# Mutating a minibinder against bacterial thioredoxin

Target, bacterial thioredoxin: MSNNITNASDANFKKEVIESNMPVFVDFFASWCGPCKYFANVLNEVAPLYSEKVKFVKVNVDECPEVAAQAGIYSVPTLMFYKNGKIEKSMSGALPKDAFIKEIDKFIQ

Starting minibinder: SEEEALNYLKFFLNLARQALRLIRKGEEESDEAIASSFSMMKKVIEKLRELRVDEKILRIAERILRELERAFRRVRRRRRQ

Predicted complex (target, then binder):
Amino acid sequence: MSNNITNASDANFKKEVIESNMPVFVDFFASWCGPCKYFANVLNEVAPLYSEKVKFVKVNVDECPEVAAQAGIYSVPTLMFYKNGKIEKSMSGALPKDAFIKEIDKFIQ
Amino acid sequence: SEEEALNYLKFFLNLARQALRLIRKGEEESDEAIASSFSMMKKVIEKLRELRVDEKILRIAERILRELERAFRRVRRRRRQ
Repeated sequence: MSNNITNASDANFKKEVIESNMPVFVDFFASWCGPCKYFANVLNEVAPLYSEKVKFVKVNVDECPEVAAQAGIYSVPTLMFYKNGKIEKSMSGALPKDAFIKEIDKFIQ
Repeated sequence: SEEEALNYLKFFLNLARQALRLIRKGEEESDEAIASSFSMMKKVIEKLRELRVDEKILRIAERILRELERAFRRVRRRRRQ
């Protein structure tokens, strides 16, 4: 199992997220954000467990203003679940590992 | 570039709009999101300055942020009393 967390940018967000044939989870984060650092660790632990079912993407909002504006980001971290190029669910704040696994399991049902 | 600066300005305005909406609601659970918006707005102003955006625009952005921060402090102060 490999870590397939993609760092997206304003340039490739459409390709990596909107045009994806897989369900996509997006972590909108900033490097100065403490809870974002906590969640990055959770994401690293969980992503390998779902690499065949979910595409995991990170977006640094300080470097991706176009995507951040279009997605309506106003706090970090923001966790977004995309299917077929559309936001299915959006959540504010970091999640512990067990809670994140429950959300992923619901998302891929 | 000019396009890059415009993207940052759009993001700044969206952040300001959402922060104001949350401040007006006055709910304590919004405080972390409001603080997060302010942190992002500060970074956007830094980026706009690096991109050499018109000083008049920078002064307006800084004034907007200061006024929102002041409004937020008033809401929090009233809640603690």

All structures here are computed, and so is every verdict on whether a change strengthens, weakens or preserves binding; nothing was measured.

## Trial 1

The binder receives E3->R, E4->R and A33->H. Neither glutamate, both in helix 1, has a steady target contact, while A33 in helix 2 rests against target Y74.

Computed binding goes down sharply, and the starting design remains the incumbent. The variant has no reliable placement on the target, so contacts cannot explain the loss.

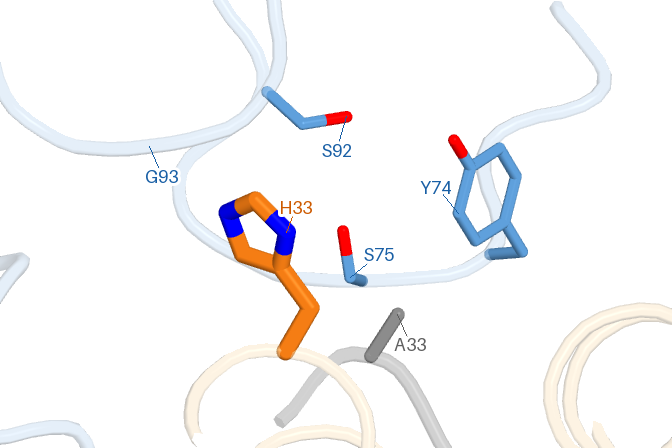
Binder A33->H near target Y74, S75, S92 and G93, with the old side chain gray, the new one orange and target residues blue. Only one of the repeated predictions is pictured each time, with dashes for its possible hydrogen bonds; only those that persist from model to model count as bonds in the text.

## Trial 2

A33->H now comes with N7->A and M40->L. Binder N7 touches target P65, A33 touches Y74, and M40 lies among target W32, V61, Y74 and S75.

This variant ranks lower than the incumbent. A7 still meets target P65, H33 adds S75, and L40 gains V76 but gives up V61. Branched leucine may reach less deeply than flexible methionine, though its effect is not isolated.

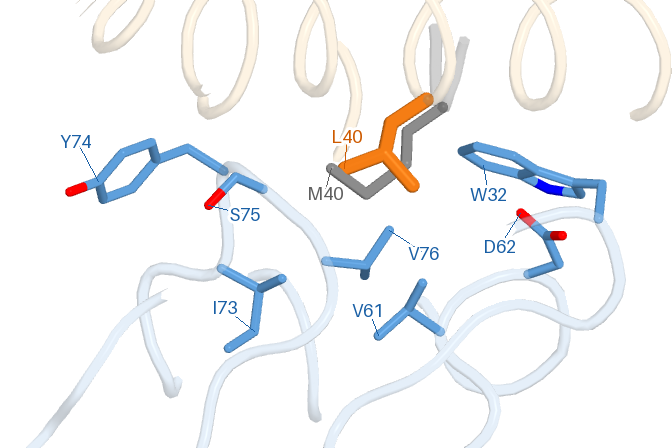
Binder M40->L among target W32, V61, Y74, S75 and V76.

## Trial 3

The mutations are F11->L, L22->F and S36->A. Binder F11 covers target P65, A68 and A69, and L22 leans on Y74. S36 touches target S75 and hydrogen bonds to the V76 backbone.

The result is a much poorer predicted binder, with no dependable binding orientation. Losing an aromatic ring and a hydroxyl could both matter, as could crowding at position 22.

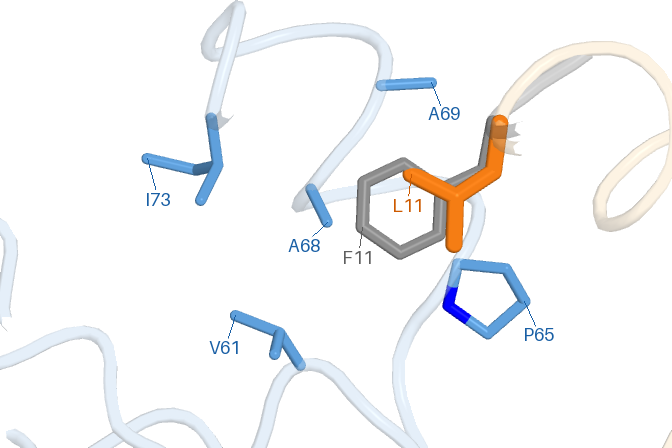
Binder F11->L, overlaid on the incumbent's pose, beside target P65, A68 and A69.

## Trial 4

This trial combines N7->A, E32->Y and S39->G. Binder N7 contacts target P65, E32 has no lasting partner, and S39 sits against target W32.

The combination is expected to enhance affinity and becomes the incumbent. Binder Y32 lies against target P35 and V76 and hydrogen bonds to the V76 backbone. A7 keeps P65, while G39 only grazes target W32. Aromatic rings stack well on proline, making tyrosine a plausible source of the gain, but the mutations share the credit.

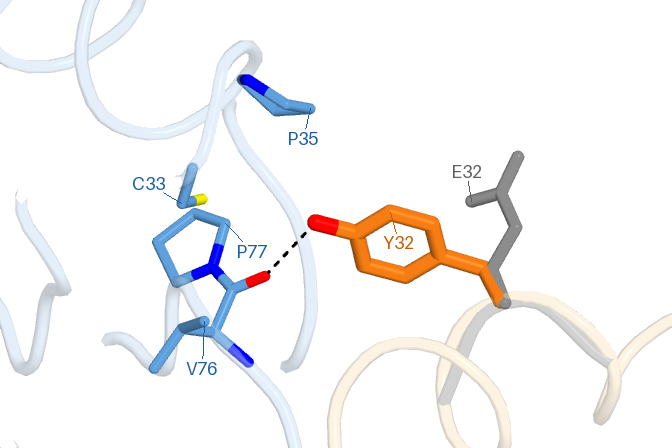
Binder E32->Y beside target C33, P35, V76 and P77.

## Trial 5

Next come K10->P, R21->K and A33->G. Binder K10 touches target A69, R21 brushes Y74, and A33 rests on that same tyrosine.

The variant ranks far lower, and its position on the target is uncertain. Proline lacks the amide hydrogen that a helix needs, and glycine makes helices more flexible, so the binder's own structure may suffer.

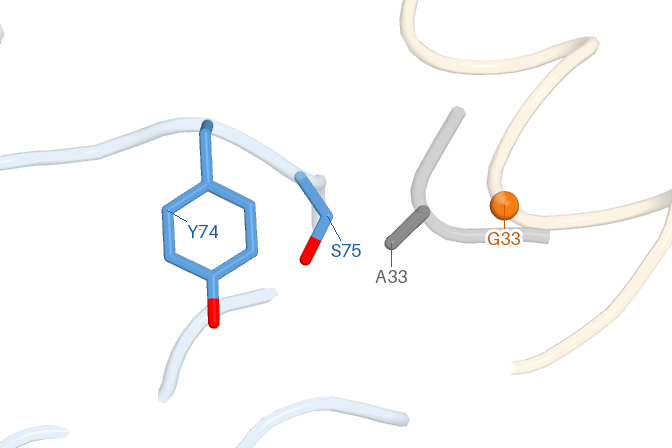
Binder A33->G, superimposed on the incumbent's pose, near target Y74 and S75.

## Trial 6

Helix 1 takes A7->V, N14->M and Q18->V. Binder A7 contacts target P65, N14 scarcely reaches A69, and Q18 lies along Y74.

Computed binding drops steeply. V7 adds target E66, M14 meets G72, and V18 keeps Y74. However, the hydrogen bonds from binder Y8 and S37 to the target backbone at D62 and Y74 disappear, as does M40's contact with V76. The new side chains may keep both helices from seating closely.

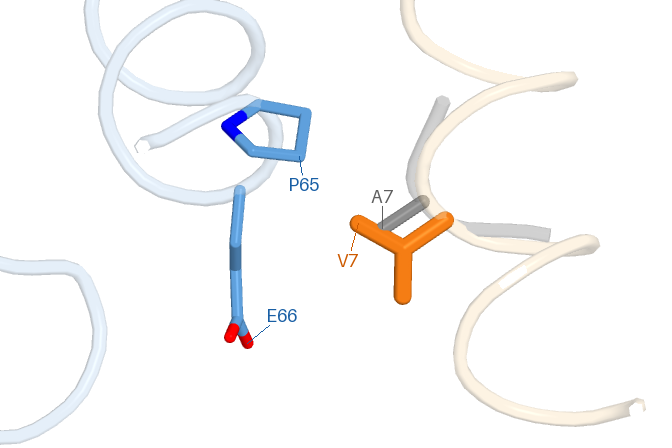
Binder A7->V next to target P65 and E66.

## Trial 7

The binder gets A7->M, F11->L and L15->Y. In the incumbent, A7 meets target P65, F11 spans P65, A68 and A69, and L15 touches Y74.

These changes are computed to be strongly unfavorable. M7 adds target E66 and Y15 keeps Y74, but L11 misses A68. Binder Y8 loses its bond to target D62, A33 leaves Y74, and M40 leaves V61. Leucine probably fills the nonpolar patch less well than phenylalanine, and the bulk at 7 and 15 may push the helix outward.

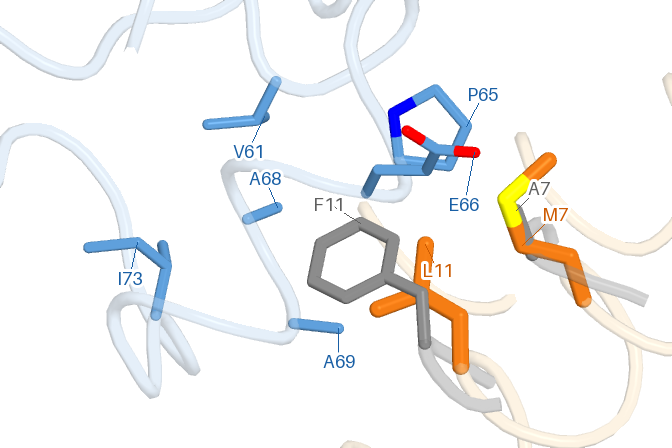
Binder F11->L and A7->M facing target P65, E66, A68 and A69.

## Trial 8

A33->G, S36->T and K47->A all fall in helix 2. Binder A33 touches target Y74, S36 contacts S75 and bonds to the V76 backbone, and K47 forms a salt bridge with target E63.

Predicted affinity is greatly reduced, and no trustworthy complex emerges. Alanine cannot make the salt bridge. Threonine keeps a hydroxyl, but its extra methyl may fit badly against the target loop.

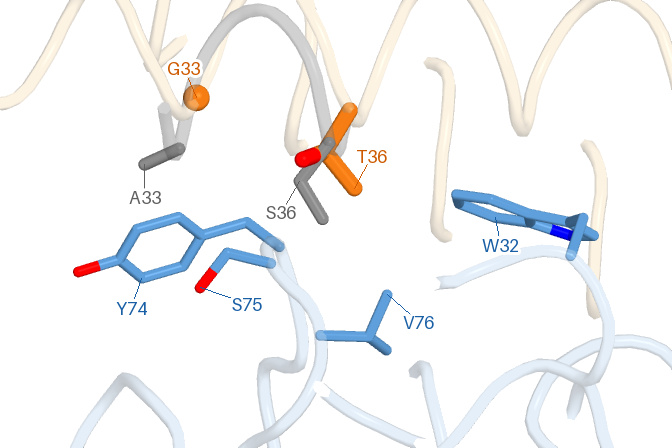
Binder S36->T and A33->G, placed on the incumbent's pose, near target Y74, S75 and V76.

## Trial 9

Here the mutations are A33->L, S36->N and S37->V. Binder A33 contacts target Y74, while S36 and S37 hydrogen bond to the target backbone at V76 and Y74, respectively.

The design ranks far below the incumbent and cannot be positioned with confidence. Every replacement is larger, and valine has no hydroxyl, so the likely problem is a spoiled fit to the loop's exposed backbone.

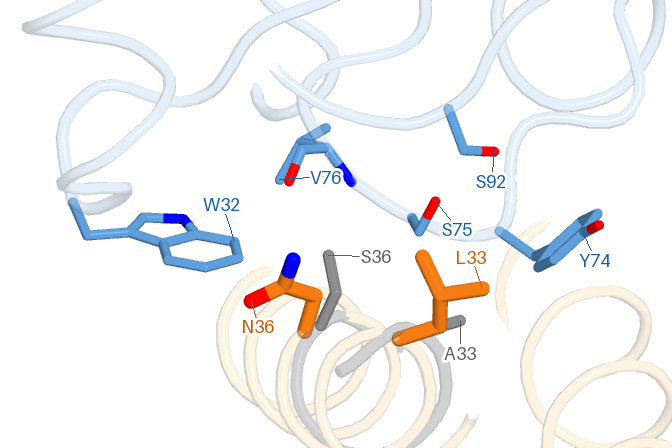
Binder S36->N and A33->L, overlaid on the incumbent's pose, beside target Y74, S75 and V76.

## Trial 10

E3->R, E4->R and A33->H return, this time on a binder carrying A7, Y32 and G39. The glutamates still lack steady contacts, and A33 touches target Y74.

Computed binding goes up, and this variant becomes the incumbent. Binder R3 forms a salt bridge with target E66, while R4 forms one with D10 and hydrogen bonds to the E63 backbone. H33 contacts target Y74 and S75, hydrogen bonding to the latter.

Positive charge probably suits this acidic region. Yet the same mutations ranked far lower in trial 1, so their value depends on the background. Perhaps the trial 4 changes steady the pose enough for these contacts to form.

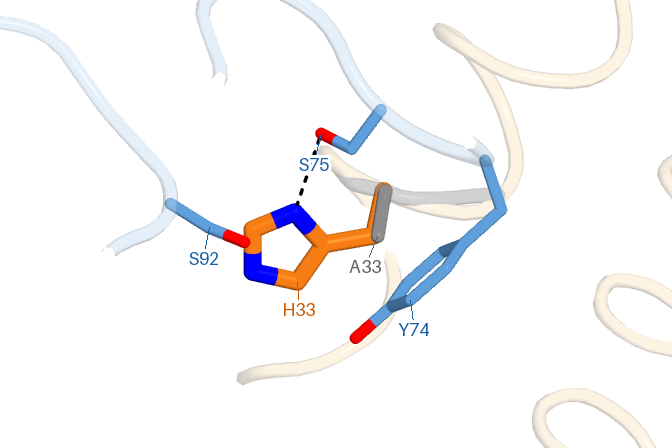
Binder A33->H beside target Y74, S75 and S92.

## Trial 11

The next set is R21->A, S36->R and K43->R. Binder R21 has no steady contact, S36 touches target S75 and bonds to the V76 backbone, and K43 lies against target W32 and D62.

This is a far poorer predicted binder. A21 contacts nothing, and R43 keeps only target W32. R36 reaches target P35 and S75 but lacks the backbone bond, while binder Y32 loses P35. Arginine may be displacing the tyrosine. Binder N14 gains a bond to the target A69 backbone, apparently too little to compensate.

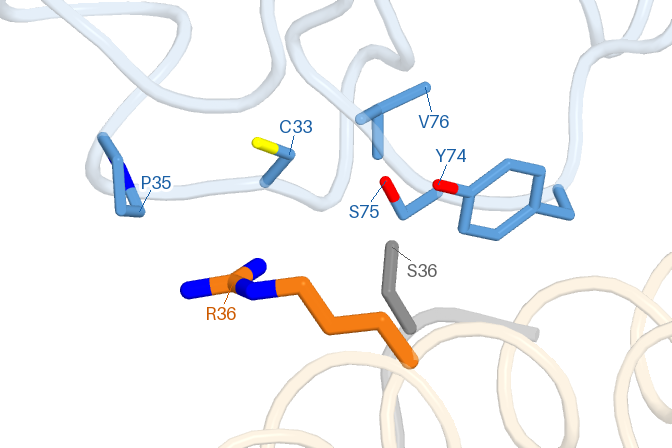
Binder S36->R near target P35, S75 and V76.

## Trial 12

F11->V and L15->K accompany K47->R. Binder F11 now nestles among target V61, P65, A68, A69 and I73. L15 touches target Y74, and K47 pairs with E63.

The mutations are expected to reduce affinity greatly, and the predicted arrangement is unreliable. Arginine preserves the charge at 47, so suspicion falls more on valine underfilling the nonpolar patch and lysine bringing charge beside it.

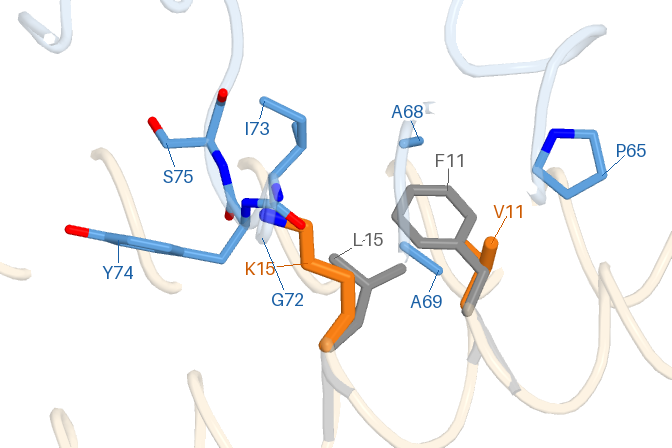
Binder F11->V and L15->K, laid onto the incumbent's pose, near target P65, A68, A69, I73 and Y74.

## Trial 13

The binder takes L22->T, Y32->W and K43->D. L22 touches target Y74, Y32 contacts P35 and bonds to the V76 backbone, and K43 meets target W32 and D62.

Computed binding falls a long way. T22 loses contact, and the binder's new tryptophan lies against target S75, S92 and G93, abandoning tyrosine's interactions. D43 hydrogen bonds to target W32 but sits close to D62, where the like charges probably repel.

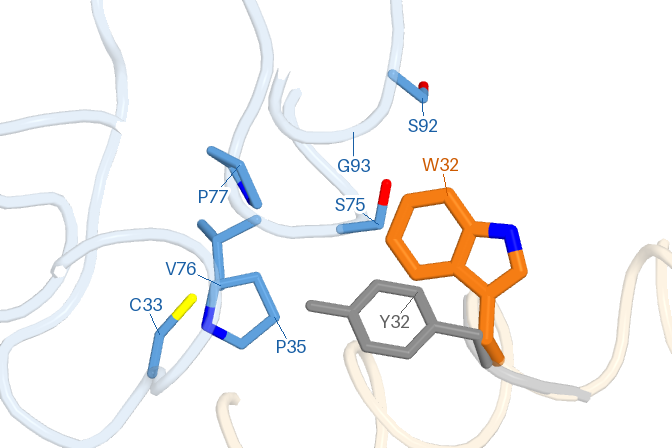
Binder Y32->W near target P35, S75, V76, S92 and G93.

## Trial 14

This trial makes R3->N, Y8->L and Q18->E. Binder R3 pairs with target E66, Y8 touches P65 and bonds to the D62 backbone, and Q18 contacts Y74.

The variant ranks much lower, with no convincing docking geometry. Asparagine cannot form the salt bridge and leucine has no hydroxyl, so helix 1 may lose its polar anchors.

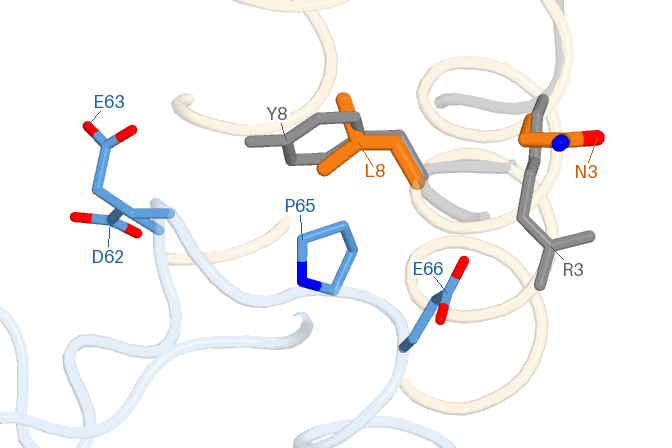
Binder Y8->L and R3->N, superimposed on the incumbent's pose, near target D62, P65 and E66.

## Trial 15

Y8->F is joined by Q18->N and H33->Y. Binder Y8 touches target P65 and bonds to the D62 backbone. Q18 and H33 both contact target Y74, and H33 also hydrogen bonds to S75.

The set is computed to be very unfavorable. F8 keeps target P65 without the backbone bond, and N18 keeps Y74. Y33 touches target S75 and S92, losing both Y74 and the hydrogen bond. Binder L22 and M40 also lose target Y74 and V76, respectively. Similar rings seem unable to substitute when their polar atoms are missing or misplaced.

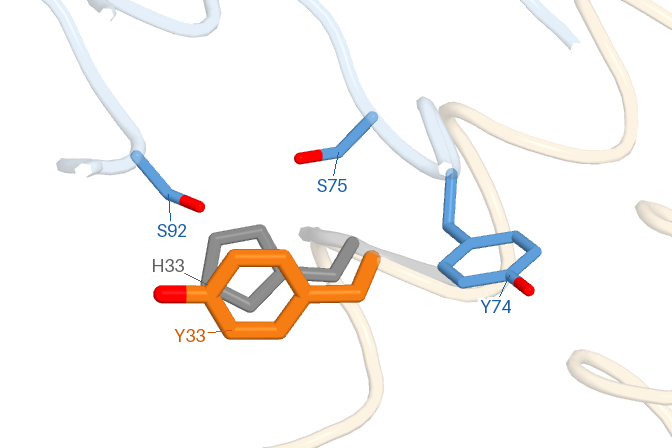
Binder H33->Y beside target Y74, S75 and S92.

## Trial 16

The mutations are R4->K, A7->L and F11->Y. Binder R4 bonds to target D10 and the E63 backbone, A7 touches P65 and E66, and F11 fills the patch formed by V61, P65, A68, A69 and I73.

Computed binding goes down heavily, and the binder shifts. K4 pairs with target E66, L7 moves to A69 and Q70, and Y11 bonds to the I73 backbone while leaving V61 and P65. Binder Y8, N14 and S36 pick up contacts, but Y8 loses its bond to target D62, and L22 and H33 leave Y74. Added bulk at 7 and 11 may force this poorer alignment.

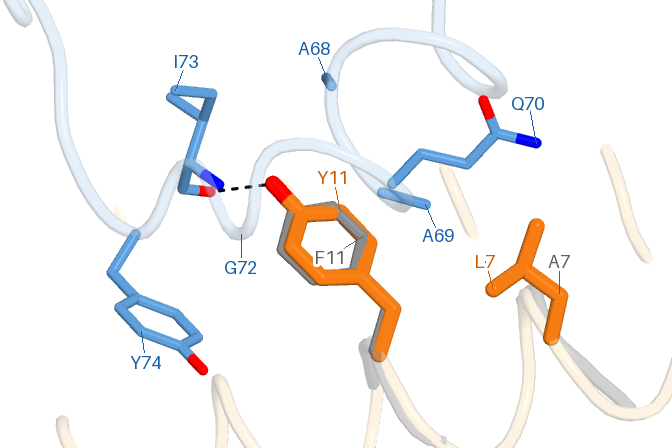
Binder F11->Y and A7->L near target A68, A69, Q70 and I73, with the old binder laid onto the new pose.

## Trial 17

R3->Y, Y8->F and S36->D go in together. Binder R3 pairs with target E66, Y8 touches P65 and bonds to the D62 backbone, and S36 touches S75 and bonds to the V76 backbone.

A much poorer predicted binder results. Y3 trades the salt bridge for a hydrogen bond and packing with target E66, and F8 again lacks the D62 bond. D36 keeps the V76 bond and adds one to target S75. Binder N14 gains a bond to the target A69 backbone, while Y32 loses P35. The extra hydrogen bonds may not repay the lost anchors or the cost of stripping water from aspartate.

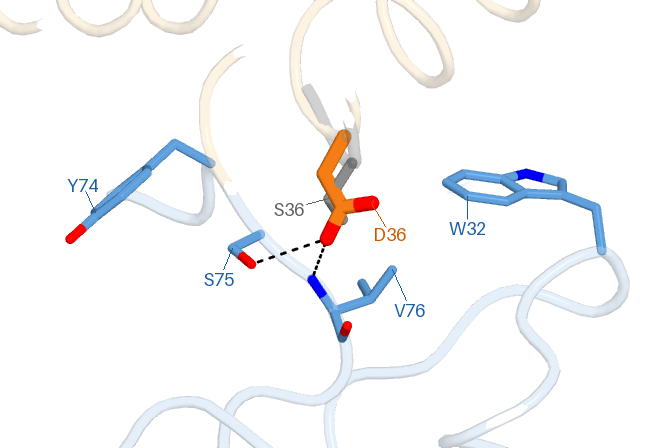
Binder S36->D among target W32, Y74, S75 and V76.

## Trial 18

The binder receives K10->E, F11->Q and M40->G. K10 only skims target A69. F11 occupies the patch around target P65 and I73, and M40 contacts target W32, V61, Y74, S75 and V76.

The variant ranks far lower and has no credible placement. Polar glutamine and tiny glycine probably strip away much of the interface's nonpolar center.

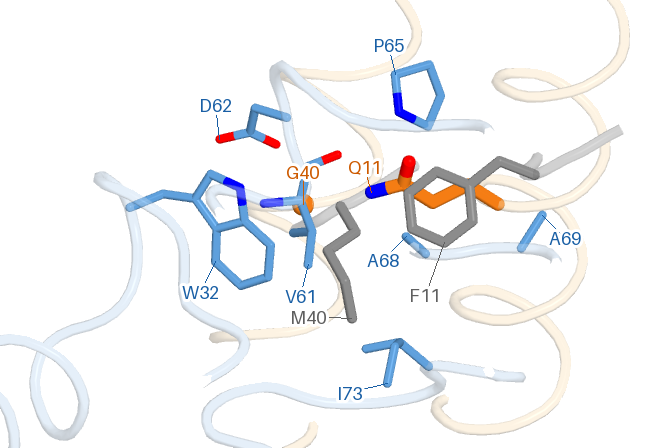
Binder F11->Q and M40->G near target W32, V61, P65, A68, A69 and I73.

## What this target wants from a binder

The best design comes from trial 10 and carries E3->R, E4->R, N7->A, E32->Y, A33->H and S39->G. It ranks far higher than the start, and its interface is predicted with confidence.

Final minibinder: SERRALAYLKFFLNLARQALRLIRKGEEESDYHIASSFGMMKKVIEKLRELRVDEKILRIAERILRELERAFRRVRRRRRQ

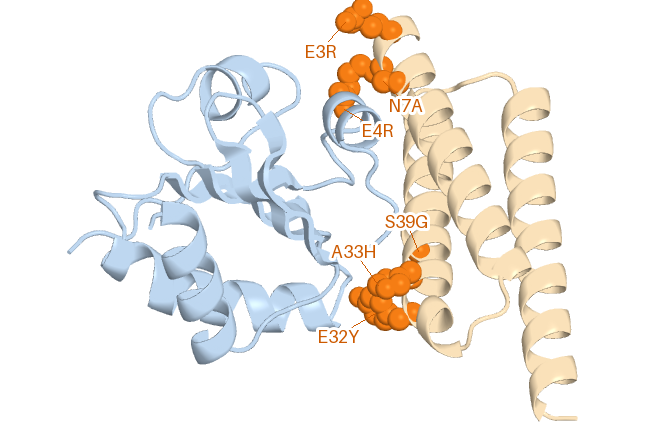
The whole final complex, with the target pale blue, the binder pale orange and side chains that differ from the start as orange spheres.

Because mutations always came in groups, preferences at single positions are inferences. The predictions favor a nonpolar center, with binder F11 on the target patch around P65 and I73, and M40 between target W32 and the Y74 loop. Binder L15, Q18 and L22 supply further packing around target Y74.

They also favor well-placed polar groups that meet the target's backbone: binder Y8 at D62, Y32 and S36 at V76, and S37 at Y74. Binder Y32 also covers target P35. Toward the acidic surface, the preference is for positive side chains, with binder R3 facing target E66, R4 facing D10, K43 beside D62 and K47 facing E63. R3, R4 and H33, which bonds to target S75, improved the ranking only as a set and with A7, Y32 and G39 in place.

The predictions argue against replacing binder F11 or M40, removing the Y8 hydroxyl, enlarging A7 or S36, putting an acid at 43, or placing proline within helix 1. New contacts repeatedly fail to improve predicted binding when established ones are lost along the way.